Designing a nanobody against citrate lyase subunit gamma

How does a protein grip a surface that water already serves well? Our site on citrate lyase subunit gamma mixes glutamates, arginines and exposed loop backbone with a few nonpolar side chains. A binder that covers those polar groups has to make up for the water it displaces. Every structure and binding effect here comes from computation, and none has been measured.

Here is the target: MIEAGTHEKGDVFVSIEEGKREVIVKSKLERLYGDAIRETVEEVTRGIEAKIVVEDLGALDWVLRARLEAAIRKYGGEKI

And here is the starting nanobody: EVQLVESGGGLVQAGGSLRLSCVASGIIVDGYPLAWYRQPPGNERDWVATIIGKKIKYADSVKGRFTVSRDNAKNTLYLQMNSLEPEDTATYYCWDIWNHIWGQGTLVTVSS

Structure prediction before any mutation:
């Protein structure tokens, strides 16, 4: 299991696990921003065929993208 | 600017082989997250294969028949396609996972 980010307020926690592609988004702001967060995750992770879990604690879009990119780099074997 | 240029497509008989190339500029292919997609006529783009770091993953429909490789000296990603079937007919695209850049595509037609 590959992990990036934290469960702190204003952050997002991203995990990548081997398996068939599945994108799971859990957000406290699900009703307002859930679709937008899901869309960003789908866009940034296109081509990553694994189980991706995103737990959003109110992260700004640039934080979300940064955590996804960090997780993808770790998934590819980069030590961060 | 990042550019991806696919080539090597053409007409091939079922059971045949073909090697596609994706020449990159603006990035260094070594270790870089790249993928192959294909778009059959009248359909959406389907995932074919991904290479990221040392990981290579294939769609079930091509596993065992297609092989992805890199030539770092030529900054090129390859897709070796063996045992081609008519269902493999599509325009094949290279995808830059990091920058979200598509190539222009190369057409592969597999005749029965």
């Amino acid at each position: 299991m590959i992990e990036a980010g934290t469960h702190e307020k204003g952050d997002v926690f991203v995990s990548i696990e081997e398996g068939k592609r599945e994108v799971i988004v859990k957000s406290k702001l699900e009703r307002l921003y859930g679709d937008a967060i899901r869309e960003t995750v789908e866009e940034v992770t296109r081509g990553i065929e694994a189980k991706i879990v995103v737990e959003d604690l109110g992260a700004l879009d640039w934080v979300l993208r940064a955590r996804l990119e960090a997780a993808i780099r770790k998934y590819g074997g980069e030590k961060i | 600017e990042v550019q991806l240029v696919e080539s090597g497509g053409g007409l091939v008989q079922a059971g045949g082989s073909l090697r596609l190339s994706c020449v990159a500029s603006g990035i260094i292919v070594d270790g870089y997250p790249l993928a192959w997609y294909r778009q059959p006529p009248g359909n959406e783009r389907d995932w074919v294969a991904t290479i990221i770091g040392k990981k290579i993953k294939y769609a079930d429909s091509v596993k065992g028949r297609f092989t992805v490789s890199r030539d770092n000296a030529k900054n090129t990603l390859y897709l070796q396609m063996n045992s081609l079937e008519p269902e493999d007919t599509a325009t094949y695209y290279c995808w830059d996972i990091w920058n979200h850049i598509w190539g222009q595509g190369t057409l592969v037609t597999v005749s029965s």

Numbering runs sequentially along each chain, with no antibody scheme. Every mutation is in the binder, and each mutant is compared with the best design so far, the parent sequence.

We begin in CDR3. Once W98->L is made, the binder is predicted to hold the target more tightly. Tryptophan lies against E69, I72 and R73 on a target helix, and leucine keeps the last two. Binder K57 also gains contact with target E49 and a hydrogen bond to target Y75, so the smaller side chain may let the interface settle better. We carry L98 forward.

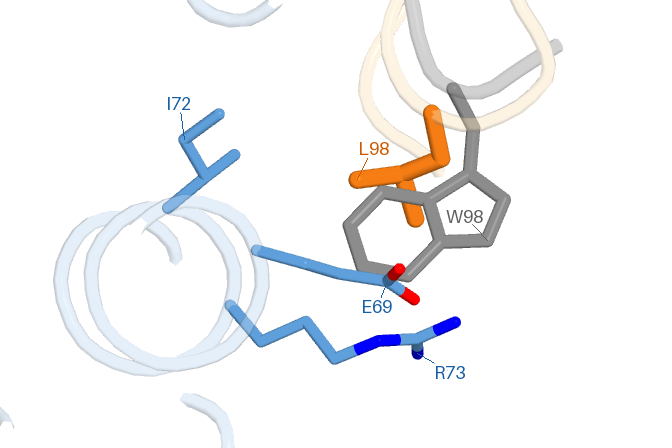
W98->L beside target E69, I72 and R73, with the old side chain gray, the new one orange and target residues blue. These views use one predicted model apiece and draw its polar contacts as dashes; the text goes by what most predictions agree on, which may be fewer bonds.

Introducing K55->Q in CDR2 sharply decreases predicted affinity. Lysine forms a salt bridge with target E18 and rests on target Y75, whereas the mutant cannot be placed reliably on the target. Losing the positive charge is a plausible cause.

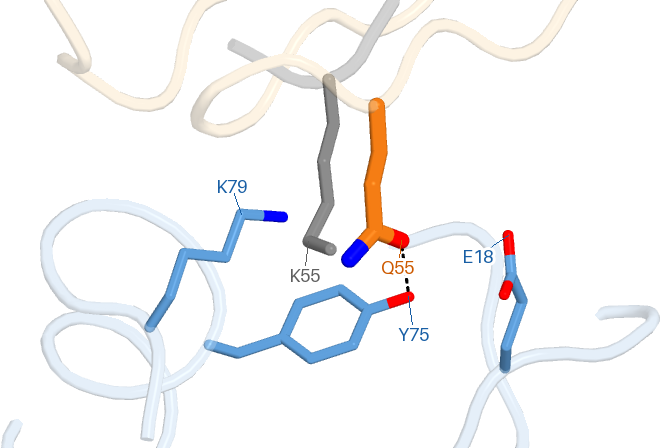
K55->Q with target E18, Y75 and K79.

If I97->F is tested, we expect it to come out far behind the parent sequence. This CDR3 isoleucine fits against the target loop at G47 and I48. With phenylalanine the binding geometry becomes uncertain, perhaps because a rigid ring cannot fit the same space.

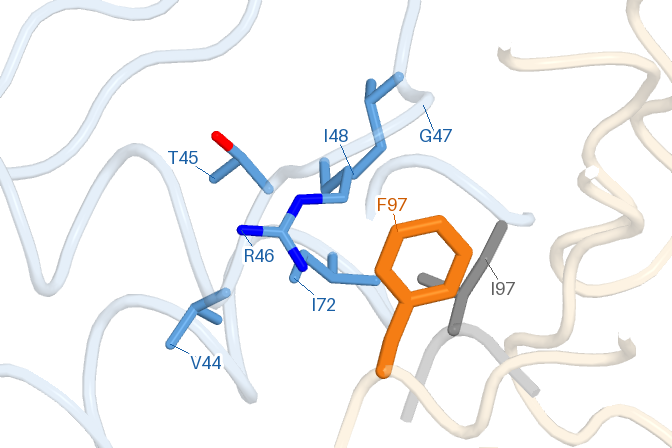
I97->F with target V44 through I48 and I72.

Consider G53->T in CDR2, predicted to bind more loosely than the parent sequence. Glycine only grazes target G76, while threonine presses against it, and binder K57 loses its packing against target E49. The added bulk may nudge CDR2 out of position.

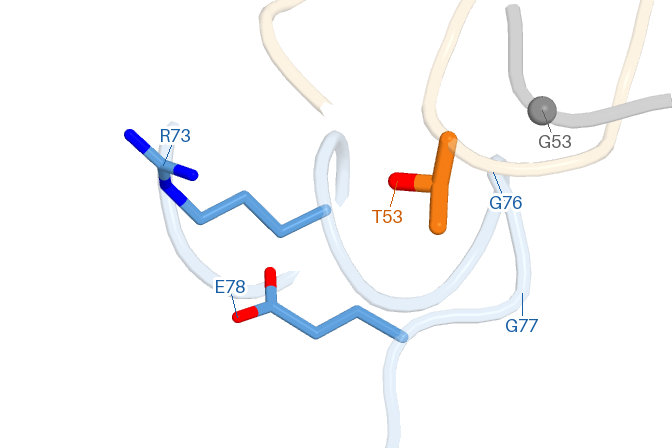
G53->T with target R73, G76, G77 and E78.

With I52->T in place, modelled binding is much looser. This CDR2 isoleucine covers target Y75 and G76, but threonine reaches only Y75. Binder P33 now meets target I72, yet binder K57 loses its hydrogen bond to target Y75. This end of the helix seems to prefer a larger, nonpolar partner.

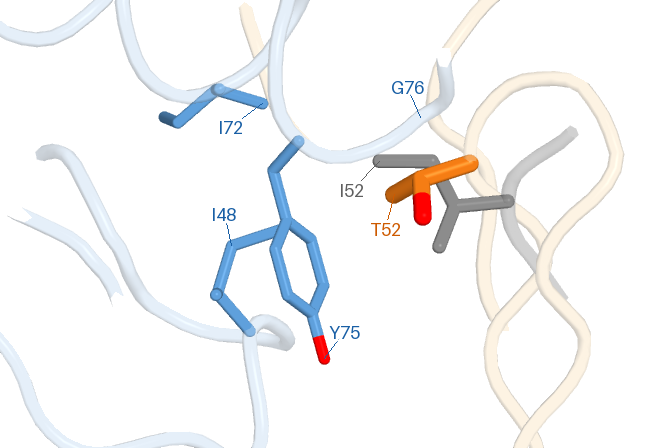
I52->T with target I48, I72, Y75 and G76.

Putting I97->Y into the binder greatly lowers computed affinity. Tyrosine keeps target I48 but trades G47 for R46, hydrogen bonding to its backbone. Despite some new packing elsewhere, binder Y37 loses its bond to the target G47 backbone, and binder K57 its salt bridge to target E18. Both rings tried here fare badly, which suggests limited room.

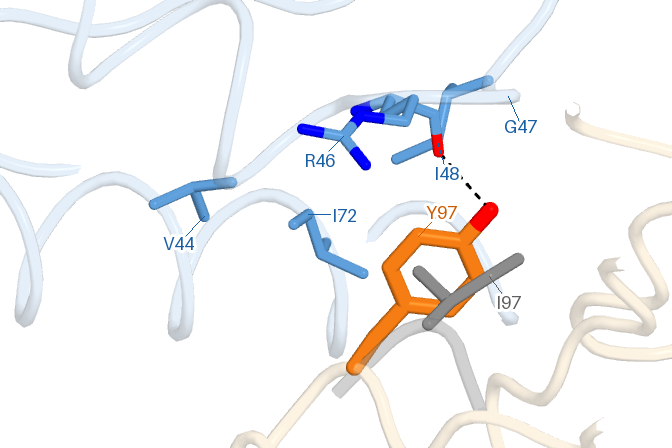
I97->Y with target V44, R46, G47, I48 and I72.

If H100->R is tested, it is predicted to finish ahead of the parent sequence. In the parent, this CDR3 histidine touches target V44 and bonds to its backbone. Arginine instead lies along target E43 and forms a salt bridge with it, which apparently outweighs the nearby positive charge of target R65. R100 joins L98 in the parent sequence.

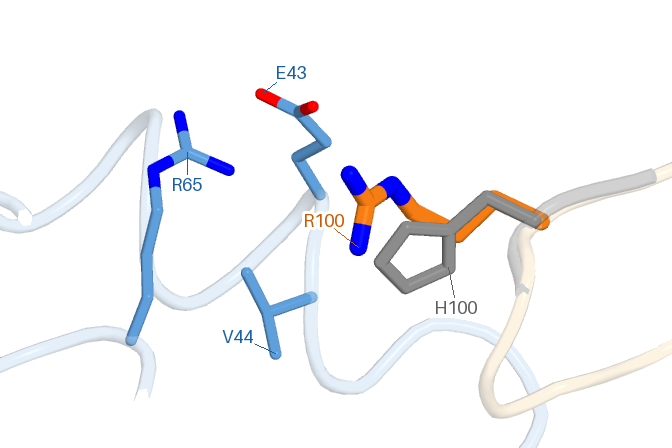
H100->R with target E43, V44 and R65.

Now take G53->S, expected to be looser than the parent sequence. Serine, like glycine, hardly reaches target G76, so the contacts offer no explanation. Since threonine also loses, the loop may need glycine's backbone freedom.

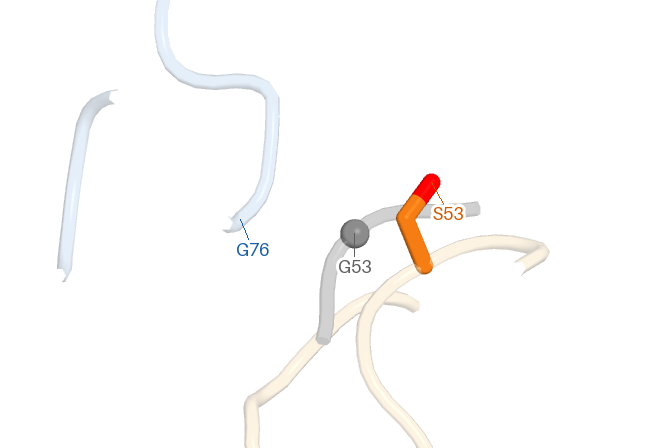
G53->S with target G76.

Once L98->P is made, the binder is predicted to hold on far more weakly. Leucine sits on target I72 and R73, while proline finds no lasting contact. It probably lacks the reach, and may also distort CDR3.

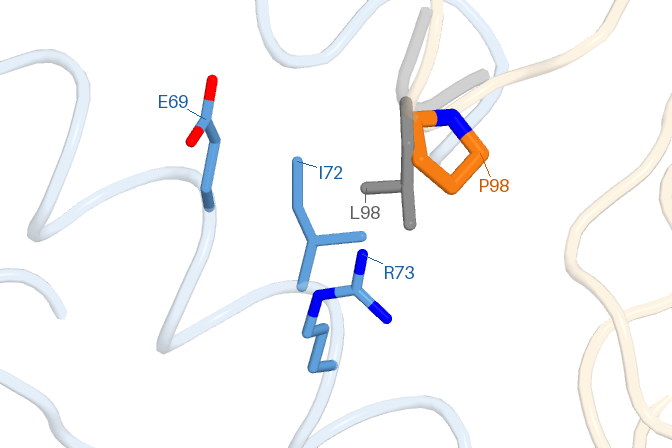
L98->P with target E69, I72 and R73.

Introducing W95->Q in CDR3 cuts predicted affinity steeply. Tryptophan lies against target R46 and hydrogen bonds to its backbone, and the mutant yields no trustworthy complex. Glutamine can donate a hydrogen bond too, so the broad aromatic face may be what is missed.

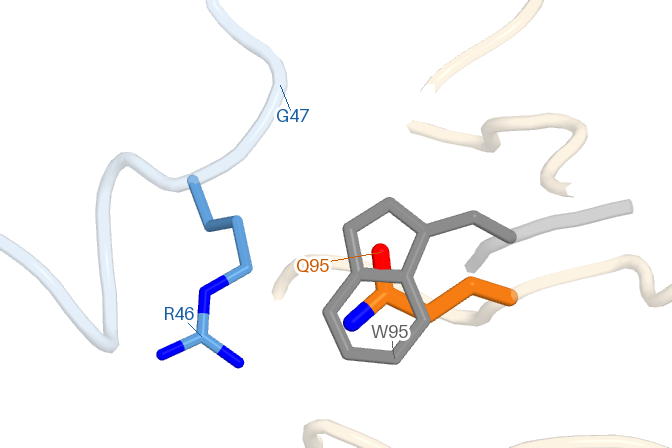
W95->Q with target R46 and G47.

In a test, L98->V is expected to fall well behind the parent sequence. Valine keeps target R73 but loses I72, although binder Y37 gains contact with target R46. One carbon shorter than leucine, it appears unable to span both helix residues.

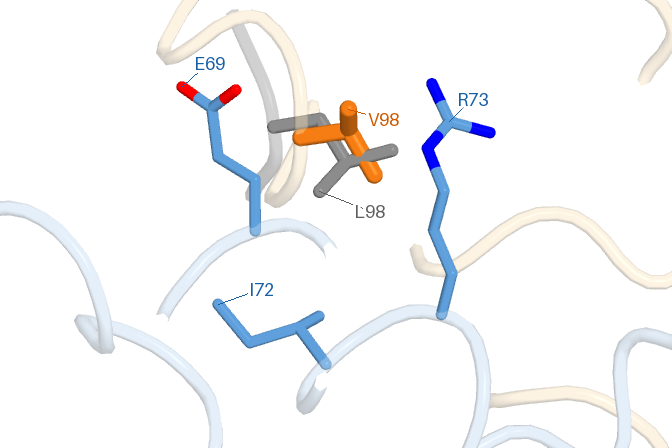
L98->V with target E69, I72 and R73.

Consider P33->Y in CDR1, predicted to be tighter than the parent sequence. Proline merely brushes target I72. Tyrosine spreads across target I72, R73, G76 and E78, hydrogen bonding to E78 and the R73 backbone, while binder Y37 picks up target R46. A long ring with a polar tip seems well matched to this mixed surface. Y33 enters the parent sequence.

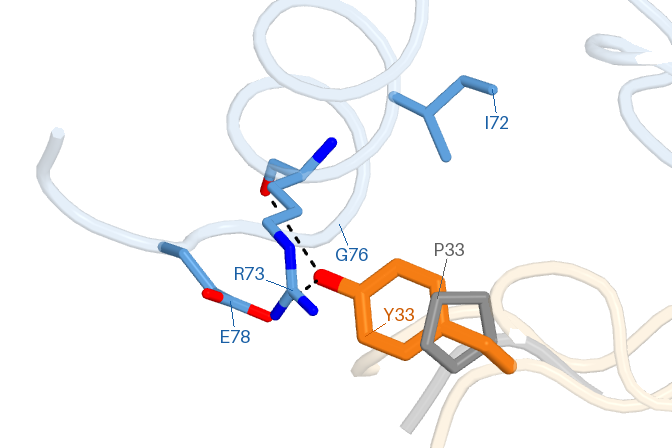
P33->Y with target I72, R73, G76 and E78.

With Y33->D in place, modelled binding loosens. Aspartate holds none of tyrosine's contacts, and the salt bridges from binder K55 to target E18 and binder R100 to target E43 disappear. It is probably too short, and target E78 may repel it.

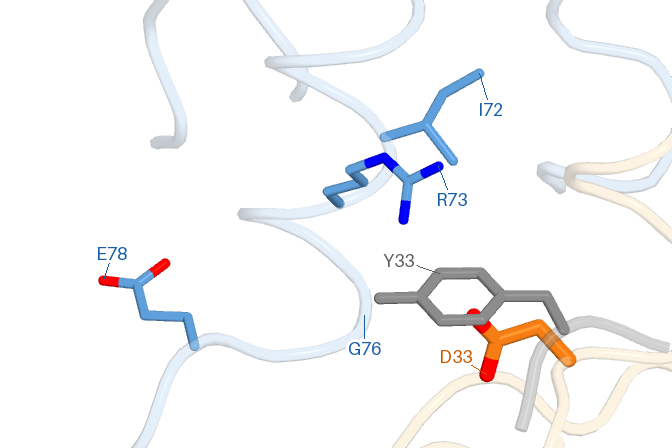
Y33->D with target I72, R73, G76 and E78.

Introducing Y32->W in CDR1 leaves predicted affinity about unchanged. Neither ring engages the target consistently, which may explain the tolerance. Binder Y37 loses contact with target R46 at no evident cost. We keep Y32.

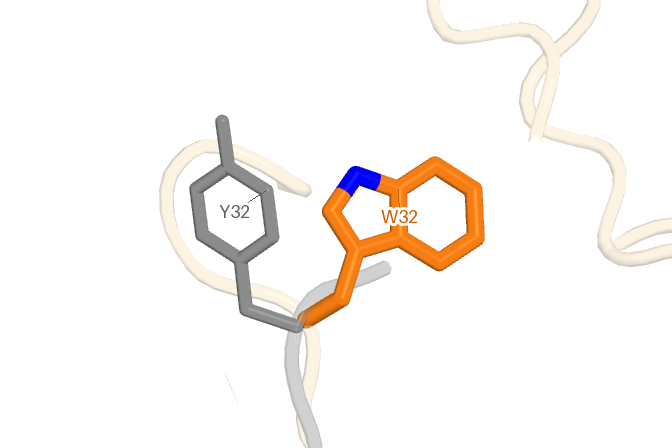
Y32->W, with no target residue near enough to show.

If W95->R is tested, it is predicted to trail the parent sequence by a wide margin. Arginine still touches target R46, but its hydrogen bond moves to the target E43 backbone, and two positive charges now sit together. Repulsion probably compounds the loss of the ring, which glutamine also lacks.

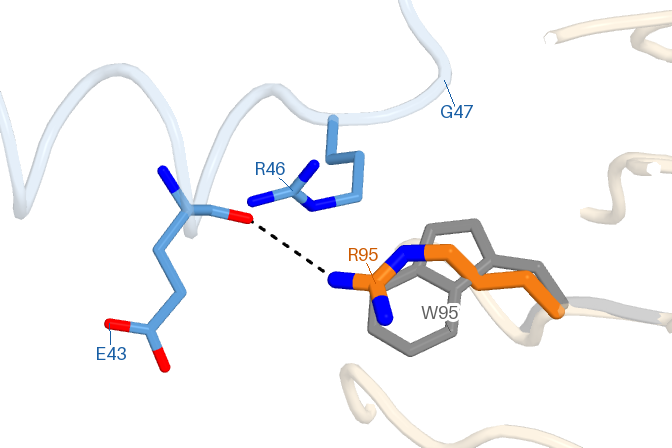
W95->R with target E43, R46 and G47.

Now take K55->R, computed to be about level with the parent sequence. Arginine preserves the salt bridge to target E18 and the contact with target Y75, adding a bond to the Y75 backbone without clear benefit. Set beside glutamine, this suggests that charge is what matters. K55 stays.

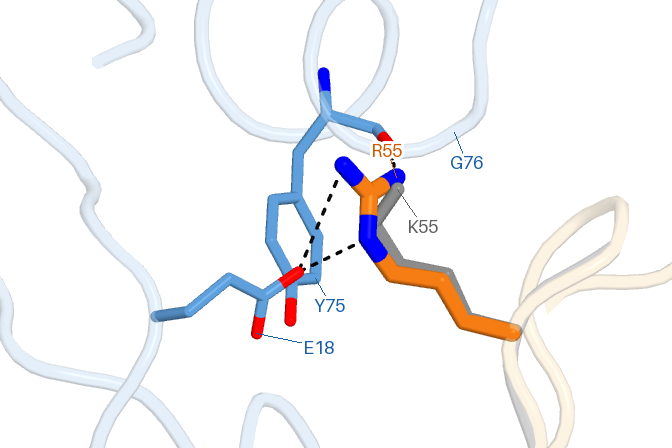
K55->R with target E18, Y75 and G76.

Once Y33->T is made, the binder is expected to bind more loosely. Tyrosine's contacts with target I72, R73, G76 and E78 all lapse. Threonine has a hydroxyl but, like aspartate and proline, apparently too little reach.

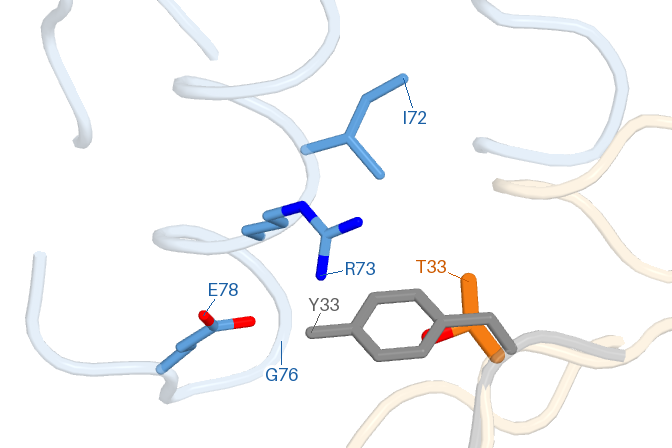
Y33->T with target I72, R73, G76 and E78.

The best design therefore combines P33->Y, W98->L and H100->R. It is predicted to bind far better than the starting nanobody, with a confidently modelled interface.

Its sequence is: EVQLVESGGGLVQAGGSLRLSCVASGIIVDGYYLAWYRQPPGNERDWVATIIGKKIKYADSVKGRFTVSRDNAKNTLYLQMNSLEPEDTATYYCWDILNRIWGQGTLVTVSS

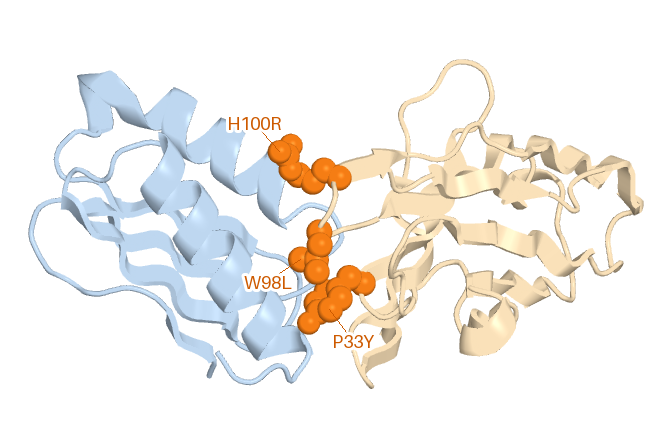
The final complex, with the target pale blue, the binder pale orange and the side chains from P33->Y, W98->L and H100->R as orange spheres.

So what does this target want? Along the target loop from R46 to I48, the predictions favor tryptophan at binder position 95 and a compact isoleucine at 97, with binder Y37 and T50 bonding to the exposed backbone. On the target helix from I72 to G76, they favor side chains of suitable reach: tyrosine at binder 33, isoleucine at 52 and leucine at 98. For target E18 they favor lysine or arginine at binder 55, alongside binder K57, and for target E43, arginine at binder 100.

The predictions argue against rings at binder 97, short side chains at 33, 52 or 98, a neutral or positive polar replacement for the ring at 95, losing the charge at 55, and replacing glycine at 53. Above all, they favor new contacts that leave the neighbouring hydrogen bonds and salt bridges intact.